Biochemist: The surface to cover is a patch of loops and neighbouring helices on human ISG20L2. The binder is an antibody Fv, numbered sequentially along each chain.

Target: PRKMVAIDCEMVGTGPKGHVSSLARCSIVNYNGDVLYDEYILPPCHIVDYRTRWSGIRKQHMVNATPFKIARGQILKILTGKIVVGHAIHNDFKALQYFHPKSLTRDTSHIPPLNRKADCPENATMSLKHLTKKLLNRDIQVGKSGHSSVEDAQATMELYKLVEVEWEEHLARNPP

Starting design: VH: QVQLVQSGAEVKKPGASVKVSCKASGYTFTDYYMHWVRQAPGQGLEWVGWIDPDSGGTFYAQKFRGRVTMTRDTSISTAYMELSRLRSDDTAVYYCARGDYSYSYEFDLWGRGTLVTVSS VL: QAVLTQPPSVSGAPGQRVTISCTGSSSNIGAGYDVHWYQQLPGTAPKLLIYDNSNRPSGVPDRFSGSKSGTSASLAITGLQAEDEADYYCQSYDSSLEAWVFGGGTQLTVL

Structure prediction before any mutation:
Amino acid sequence: PRKMVAIDCEMVGTGPKGHVSSLARCSIVNYNGDVLYDEYILPPCHIVDYRTRWSGIRKQHMVNATPFKIARGQILKILTGKIVVGHAIHNDFKALQYFHPKSLTRDTSHIPPLNRKADCPENATMSLKHLTKKLLNRDIQVGKSGHSSVEDAQATMELYKLVEVEWEEHLARNPP
Amino acid sequence: QVQLVQSGAEVKKPGASVKVSCKASGYTFTDYYMHWVRQAPGQGLEWVGWIDPDSGGTFYAQKFRGRVTMTRDTSISTAYMELSRLRSDDTAVYYCARGDYSYSYEFDLWGRGTLVTVSS
Amino acid sequence: QAVLTQPPSVSGAPGQRVTISCTGSSSNIGAGYDVHWYQQLPGTAPKLLIYDNSNRPSGVPDRFSGSKSGTSASLAITGLQAEDEADYYCQSYDSSLEAWVFGGGTQLTVL
């Protein structure tokens, strides 16, 4: 079967004043939305700012979290050779310290046909929350407890499916 | 005009450190990775590492880990590369180069290079 | 010991066509990473010539073209001119080294 997954990551603040974004959770789902990976990840540096309002990460999540180096190896094994879908996905790859091949990367924040379906300007960068509400009639990232990376990855895959045939044909004719 | 302006040539003895600067102008400094690439005399290009000027995050090629430090000052749009415990085989022209980290891996803008000579 | 292999030199007469090969492996070009090409004139910094295998930046003449197949890439220069005399480098990303990798460079001589 075609190898396509969606990924979403949550980051915490490390480094001076908590300004460096370090990976603290990663969720990967398959084409059908089944969870292939969902782990809390312990950054290699001291956590200065959990960013809980957005990340959903709390101190207790780090107690038994998988060390970054181990988690990265597990995640990269899942991603290798697959089309990887994400929203503003360069931030996820940056946090993983990894560059996935451009020809195998799909970013729902940069797909003009998807924006068009949402009655948004074709070249605007729209939030995942906004697109999900407009196109799937679903509210995600509700409340102040932080985002769910599983929920976000699943939404991202569903959004991509809305434009998958058109966009894959476009990319075949216009290789990235 | 969009450009990267690098600091001048340096002559160092083995064991010393060198810090090369790269000032960006004509574009938003924090929107692109800054890469460092070196070229020993008569040799090819060798990637050293990158810094994300927005976060200050860095990633170094394995060969340079433990000897290189990349930093930046966003208030003056300047990236820095410091290489310590210099050896004669570190003699090279050191380039800064801009890379788009969105979906492109190419280096579309280069500084003119800074010659670092390490001689005993 | 460049990760990507290029011929050390190529030559051609004005008006002719030359090609420069760039051979990688399954961890770089073969993994799907794109190939970029740089031209380096004597005494100057490299300049982006071809990106994403075959695209030309603004200002690069259409007599420069690139292609990729399998684990290899090729740069073609047609209508060869004296100012094309330079060193040419291919570049890609290698996932096992976690690094941007360059070819060893090819010196083009225009006869």

Structural biologist: Every structure and binding effect here comes from computation, not experiment. The starting Fv, our first baseline, has no reliable placement on the target.

Biochemist: Are heavy T28S and light H36Y likely to make it stickier?

Structural biologist: No, likely unchanged. With these CDR-H1 and CDR-L1 substitutions, the Fv still cannot be placed reliably, so the baseline stays.

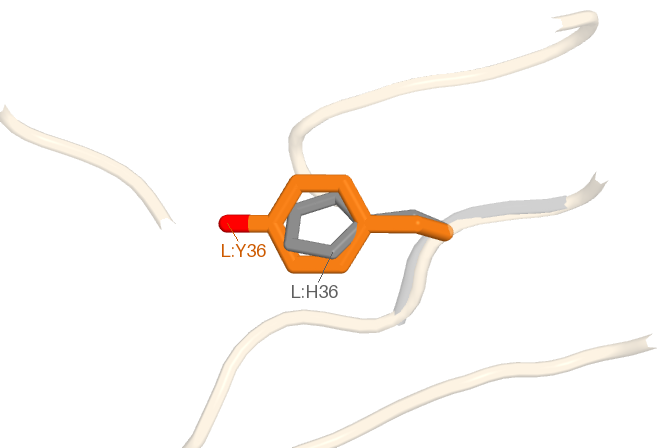
Light H36Y, with the old binder overlaid on the new pose: old side chain gray, new orange, and no target residue (blue in close-ups) near enough to draw. Here and below, any dashes link polar atoms that lie close in one sampled model; the discussion ignores those that don't recur across predictions.

Biochemist: Should heavy G57T and S104G with light S95F be considered a gain-of-binding variant?

Structural biologist: Yes, a large predicted gain, and it becomes the baseline. A credible pose appears: heavy T57 in CDR-H2 rests against target Q97, heavy G104 in CDR-H3 grazes target K102, and light F95 in CDR-L3 lies against target T80. Glycine may let its loop bend while phenylalanine buries surface, but no substitution can take sole credit.

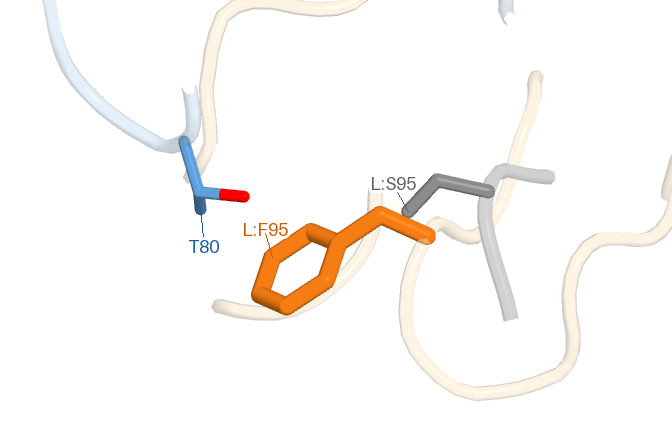
Light S95F, with target T80.

Biochemist: What does heavy R65E do to target engagement?

Structural biologist: Probably nothing, so the baseline stands. This framework position makes no lasting target contact with either charge. Elsewhere heavy Y33 meets target K94, without evident benefit.

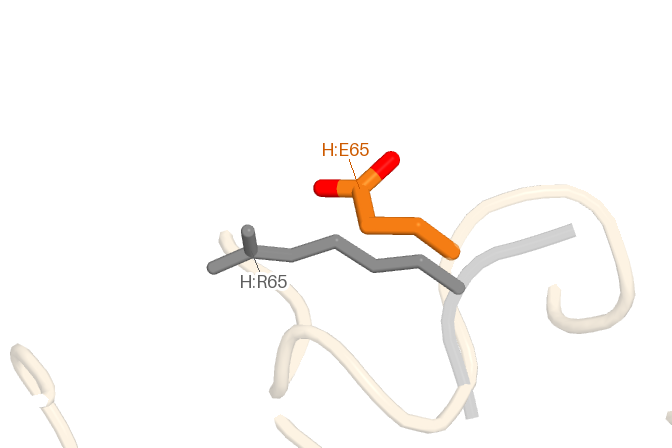
Heavy R65E, with no target residue near enough to draw.

Biochemist: Any binding benefit from heavy T57G, R65E and Y103F?

Structural biologist: None. The set is a predicted liability and is dropped. Heavy 57 loses target Q97, and heavy 65 remains out of contact. In CDR-H3, removing the tyrosine hydroxyl trades a hydrogen bond to target H110 for packing against target K102, which light D52 also now leans on. That lost bond may matter, though it isn't tested alone.

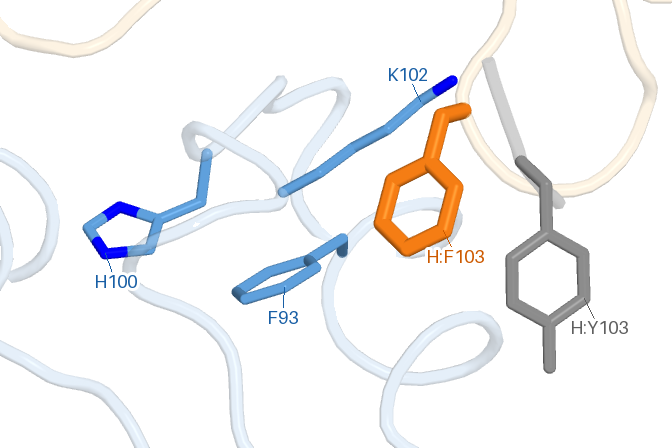
Heavy Y103F, overlaid in the new pose, with target F93, H100 and K102.

Biochemist: Is heavy T57G with light F95Y likely to make the binder stickier?

Structural biologist: No, likely far less sticky, and we keep the baseline. The contacts with target Q97 and T80 both disappear, and the pose shifts. An added hydroxyl may fit poorly where light F95 sits, but the two effects aren't separated.

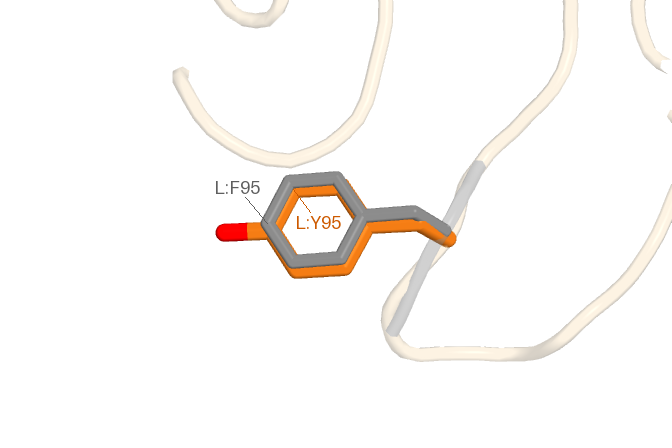
Light F95Y, overlaid in the new pose, with no target residue within drawing range.

Biochemist: Do heavy W50I and S102L with light G32Q and D52W make a gain-of-binding variant?

Structural biologist: No, predicted binding falls sharply, so none is kept. In the baseline, heavy W50 lies against target Q97 and F99, and heavy S102 against target H90. Light G32 makes a backbone hydrogen bond to target S103, and light D52 a salt bridge to target K102. The variant alters size or charge in all these loops and has no trustworthy pose, so I can't apportion blame.

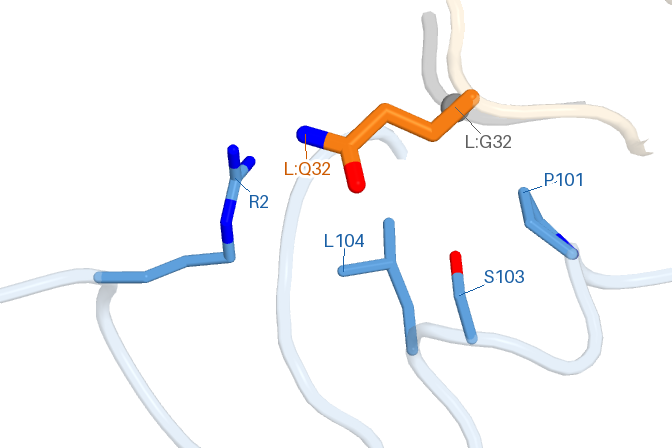
Light G32Q, with target R2, P101, S103 and L104.

Biochemist: What do you predict for engagement with heavy Y33M and Y103N plus light G32R and Y93L?

Structural biologist: Probably much weaker engagement, leaving the baseline in place. Heavy Y33 and light Y93 normally press against target F99, while heavy Y103 and light G32 hydrogen-bond to target H110 and S103. The Fv now sits differently: heavy M33 meets target T80, heavy N103 grazes target R72, light R32 meets target Q97, and light L93 only brushes F99. Removing aromatic rings around that phenylalanine plausibly contributes.

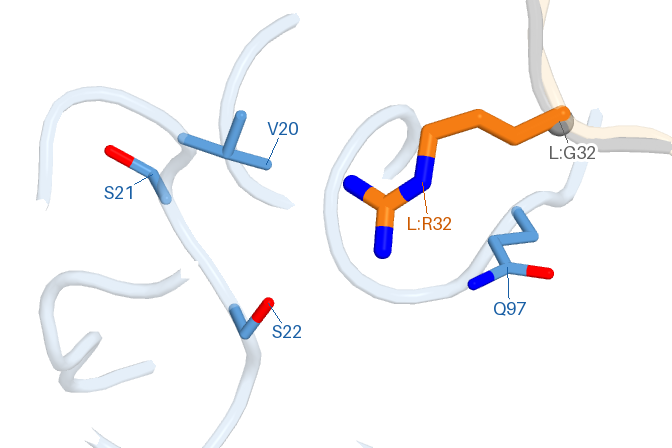
Light G32R, overlaid in the new pose, with target V20, S21, S22 and Q97.

Biochemist: Any benefit from heavy T28S, T57G and R65E together with light H36Y?

Structural biologist: Yes, a predicted benefit, and this becomes the baseline. None of the new residues holds a target contact, and heavy 57 gives up target Q97, so that threonine is dispensable here. Elsewhere heavy Y103 gains a backbone hydrogen bond to target K102. Each substitution has appeared in an unhelpful variant, so they may act together indirectly; their own contacts don't explain the gain.

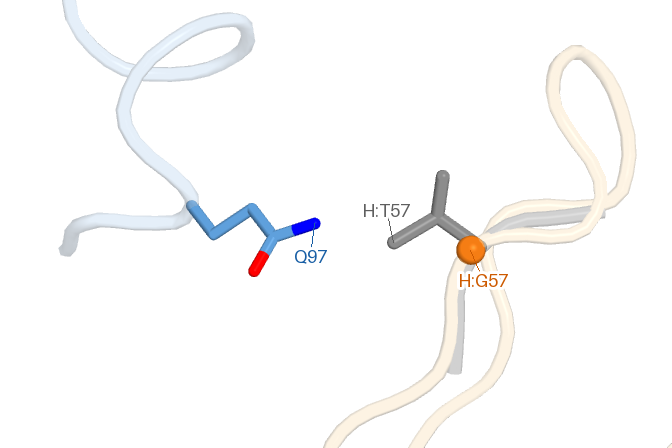
Heavy T57G, with target Q97.

Biochemist: Are heavy S28T and S55A likely to make it stickier?

Structural biologist: No, likely much less sticky, and neither is kept. Heavy S55 in CDR-H2 sits against target V20, which alanine hardly reaches. Heavy 28 stays out of contact, and heavy Y105 gains packing against target K102. These small changes don't readily explain so large a loss.

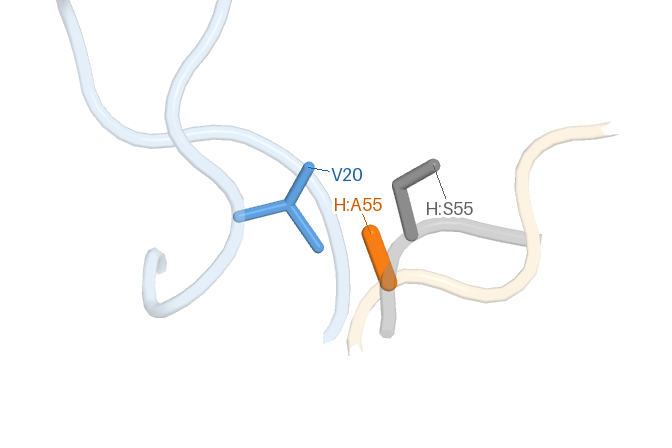
Heavy S55A, with target V20.

Biochemist: Should heavy S28T with light Y93W count as a gain of binding?

Structural biologist: No, it is a large predicted loss, and the baseline holds. Either ring at light 93 contacts target F99, and heavy Y105 again picks up target K102. Tryptophan may be too bulky, but this variant and the previous one share heavy S28T, which could contribute to both losses despite making no contact.

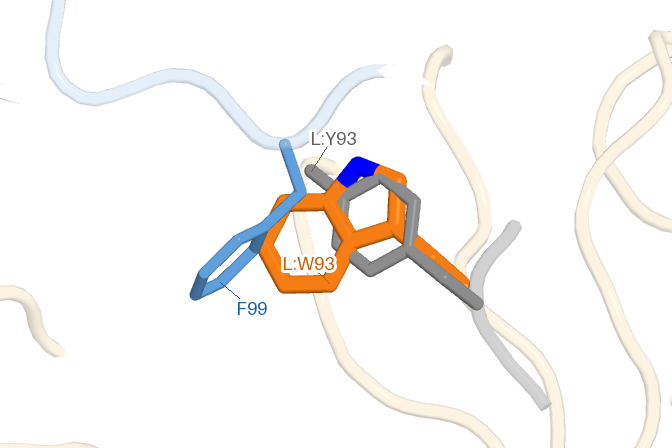
Light Y93W, with target F99.

Biochemist: Predict the consequence of light G32A for engagement.

Structural biologist: Probably far weaker engagement, so glycine stays. In CDR-L1 it makes the backbone hydrogen bond to target S103, and with just a methyl group added, the Fv has no dependable pose. I infer that the loop needs either glycine's small size or its unusual backbone angles.

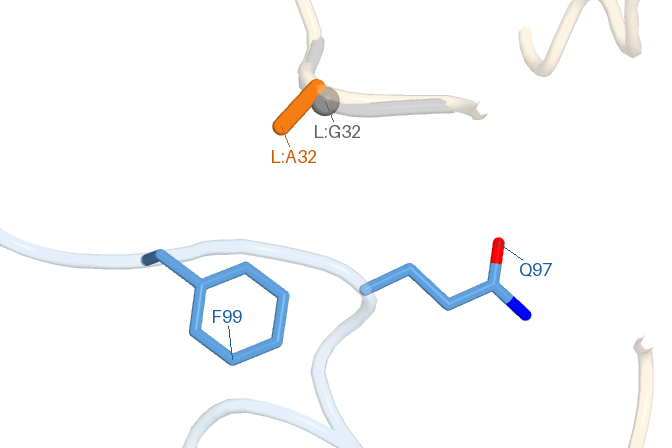
Light G32A, overlaid in the new pose, with target Q97 and F99.

Biochemist: Any binding benefit from light D34E and S54N?

Structural biologist: Yes, a predicted benefit, and both enter the baseline. Light D34 in CDR-L1 only brushes target K102, whereas glutamate nestles against target P101 and K102 and hydrogen-bonds to the backbone of K102 and S103. Its extra methylene plausibly supplies the reach. Light 54 in CDR-L2 loses a faint contact with target P176, while light D52 gains packing there and heavy Y105 against K102. The credit belongs to the pair.

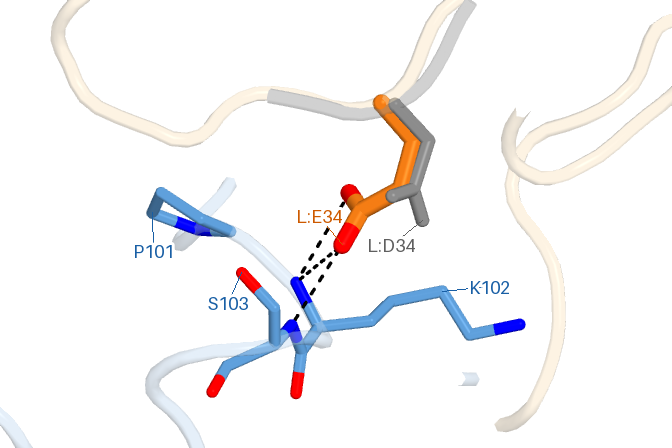
Light D34E, with target P101, K102 and S103.

Biochemist: Is light N55K likely to make the binder stickier?

Structural biologist: No, likely about the same, so it isn't adopted. In CDR-L2, asparagine skims target P176; lysine hydrogen-bonds to its backbone but brings positive charge near target K102. Heavy Y103 gains hydrogen bonds to target H90 and D107, while the packing just gained by heavy Y105 and light D52 disappears. These effects may cancel.

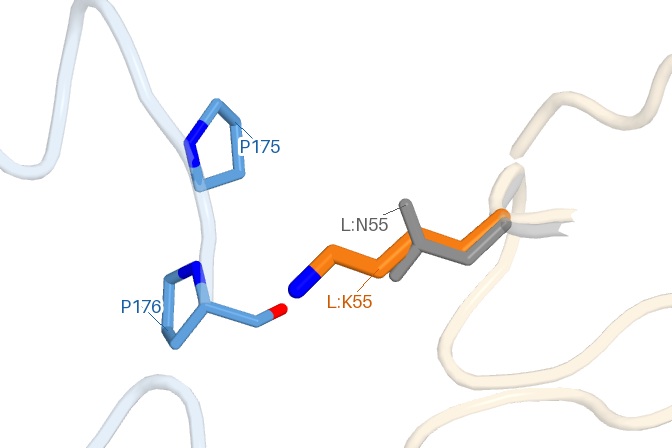
Light N55K, with target P175 and P176.

Biochemist: Is light A31M a gain-of-binding variant?

Structural biologist: No, it is expected to lose binding, and alanine stays. This CDR-L1 alanine lightly touches target R2, P101 and L104; methionine lies against target T80 instead. Heavy Y103 gains a hydrogen bond to target D107, and heavy E106 a salt bridge to target K102. But heavy S55, heavy S102 and light D52 lose their packing against target V20, H90 and P176, respectively. The longer side chain may disturb the wider fit.

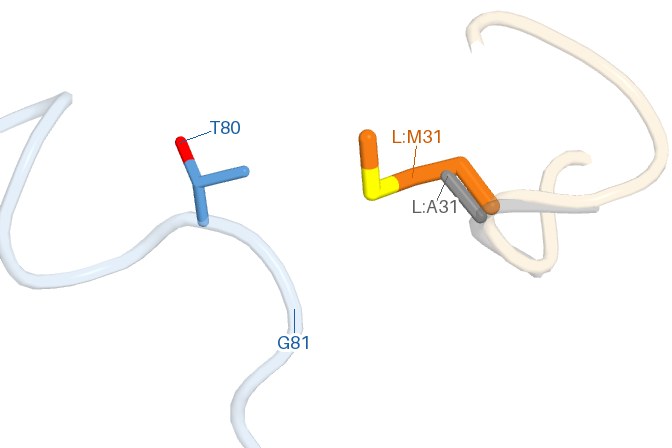
Light A31M, with target T80 and G81.

Biochemist: Which design comes out best?

Structural biologist: The one carrying heavy T28S, R65E and S104G with light D34E, H36Y, S54N and S95F. Its predicted binding is far better than at the start, and its interface is confidently modelled.

Final design: VH: QVQLVQSGAEVKKPGASVKVSCKASGYSFTDYYMHWVRQAPGQGLEWVGWIDPDSGGTFYAQKFEGRVTMTRDTSISTAYMELSRLRSDDTAVYYCARGDYSYGYEFDLWGRGTLVTVSS VL: QAVLTQPPSVSGAPGQRVTISCTGSSSNIGAGYEVYWYQQLPGTAPKLLIYDNNNRPSGVPDRFSGSKSGTSASLAITGLQAEDEADYYCQSYDFSLEAWVFGGGTQLTVL

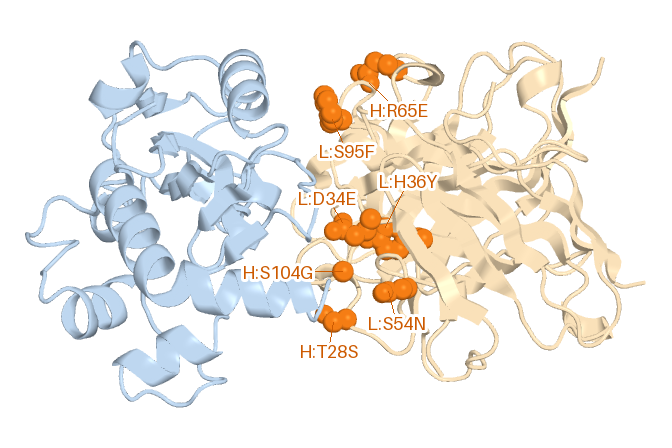
The final complex, with the target pale blue, the binder pale orange and side chains that differ from the start as orange spheres.

Biochemist: So what does this target want from a binder?

Structural biologist: The predictions favor aromatic rings around target F99: heavy Y33, W50 and Y105, and light Y33, Y93 and W100. Along target P101 to S103, they favor glycine at light 32 and a glutamate at light 34 that reaches the backbone. Acidic residues meet the target's positive charges: heavy D52 and D54 at K94, light D52 at K102, and light E98 at R72. Heavy Y103 offers a hydrogen bond to target H110, light F95 covers target T80, and small serines at heavy 55 and 102 fit against target V20 and H90.

The clearest things to avoid are a side chain at light 32 and methionine's bulk at light 31. Replacing interface aromatics or reverting heavy S28 also looks risky, though that evidence comes only from combined substitutions.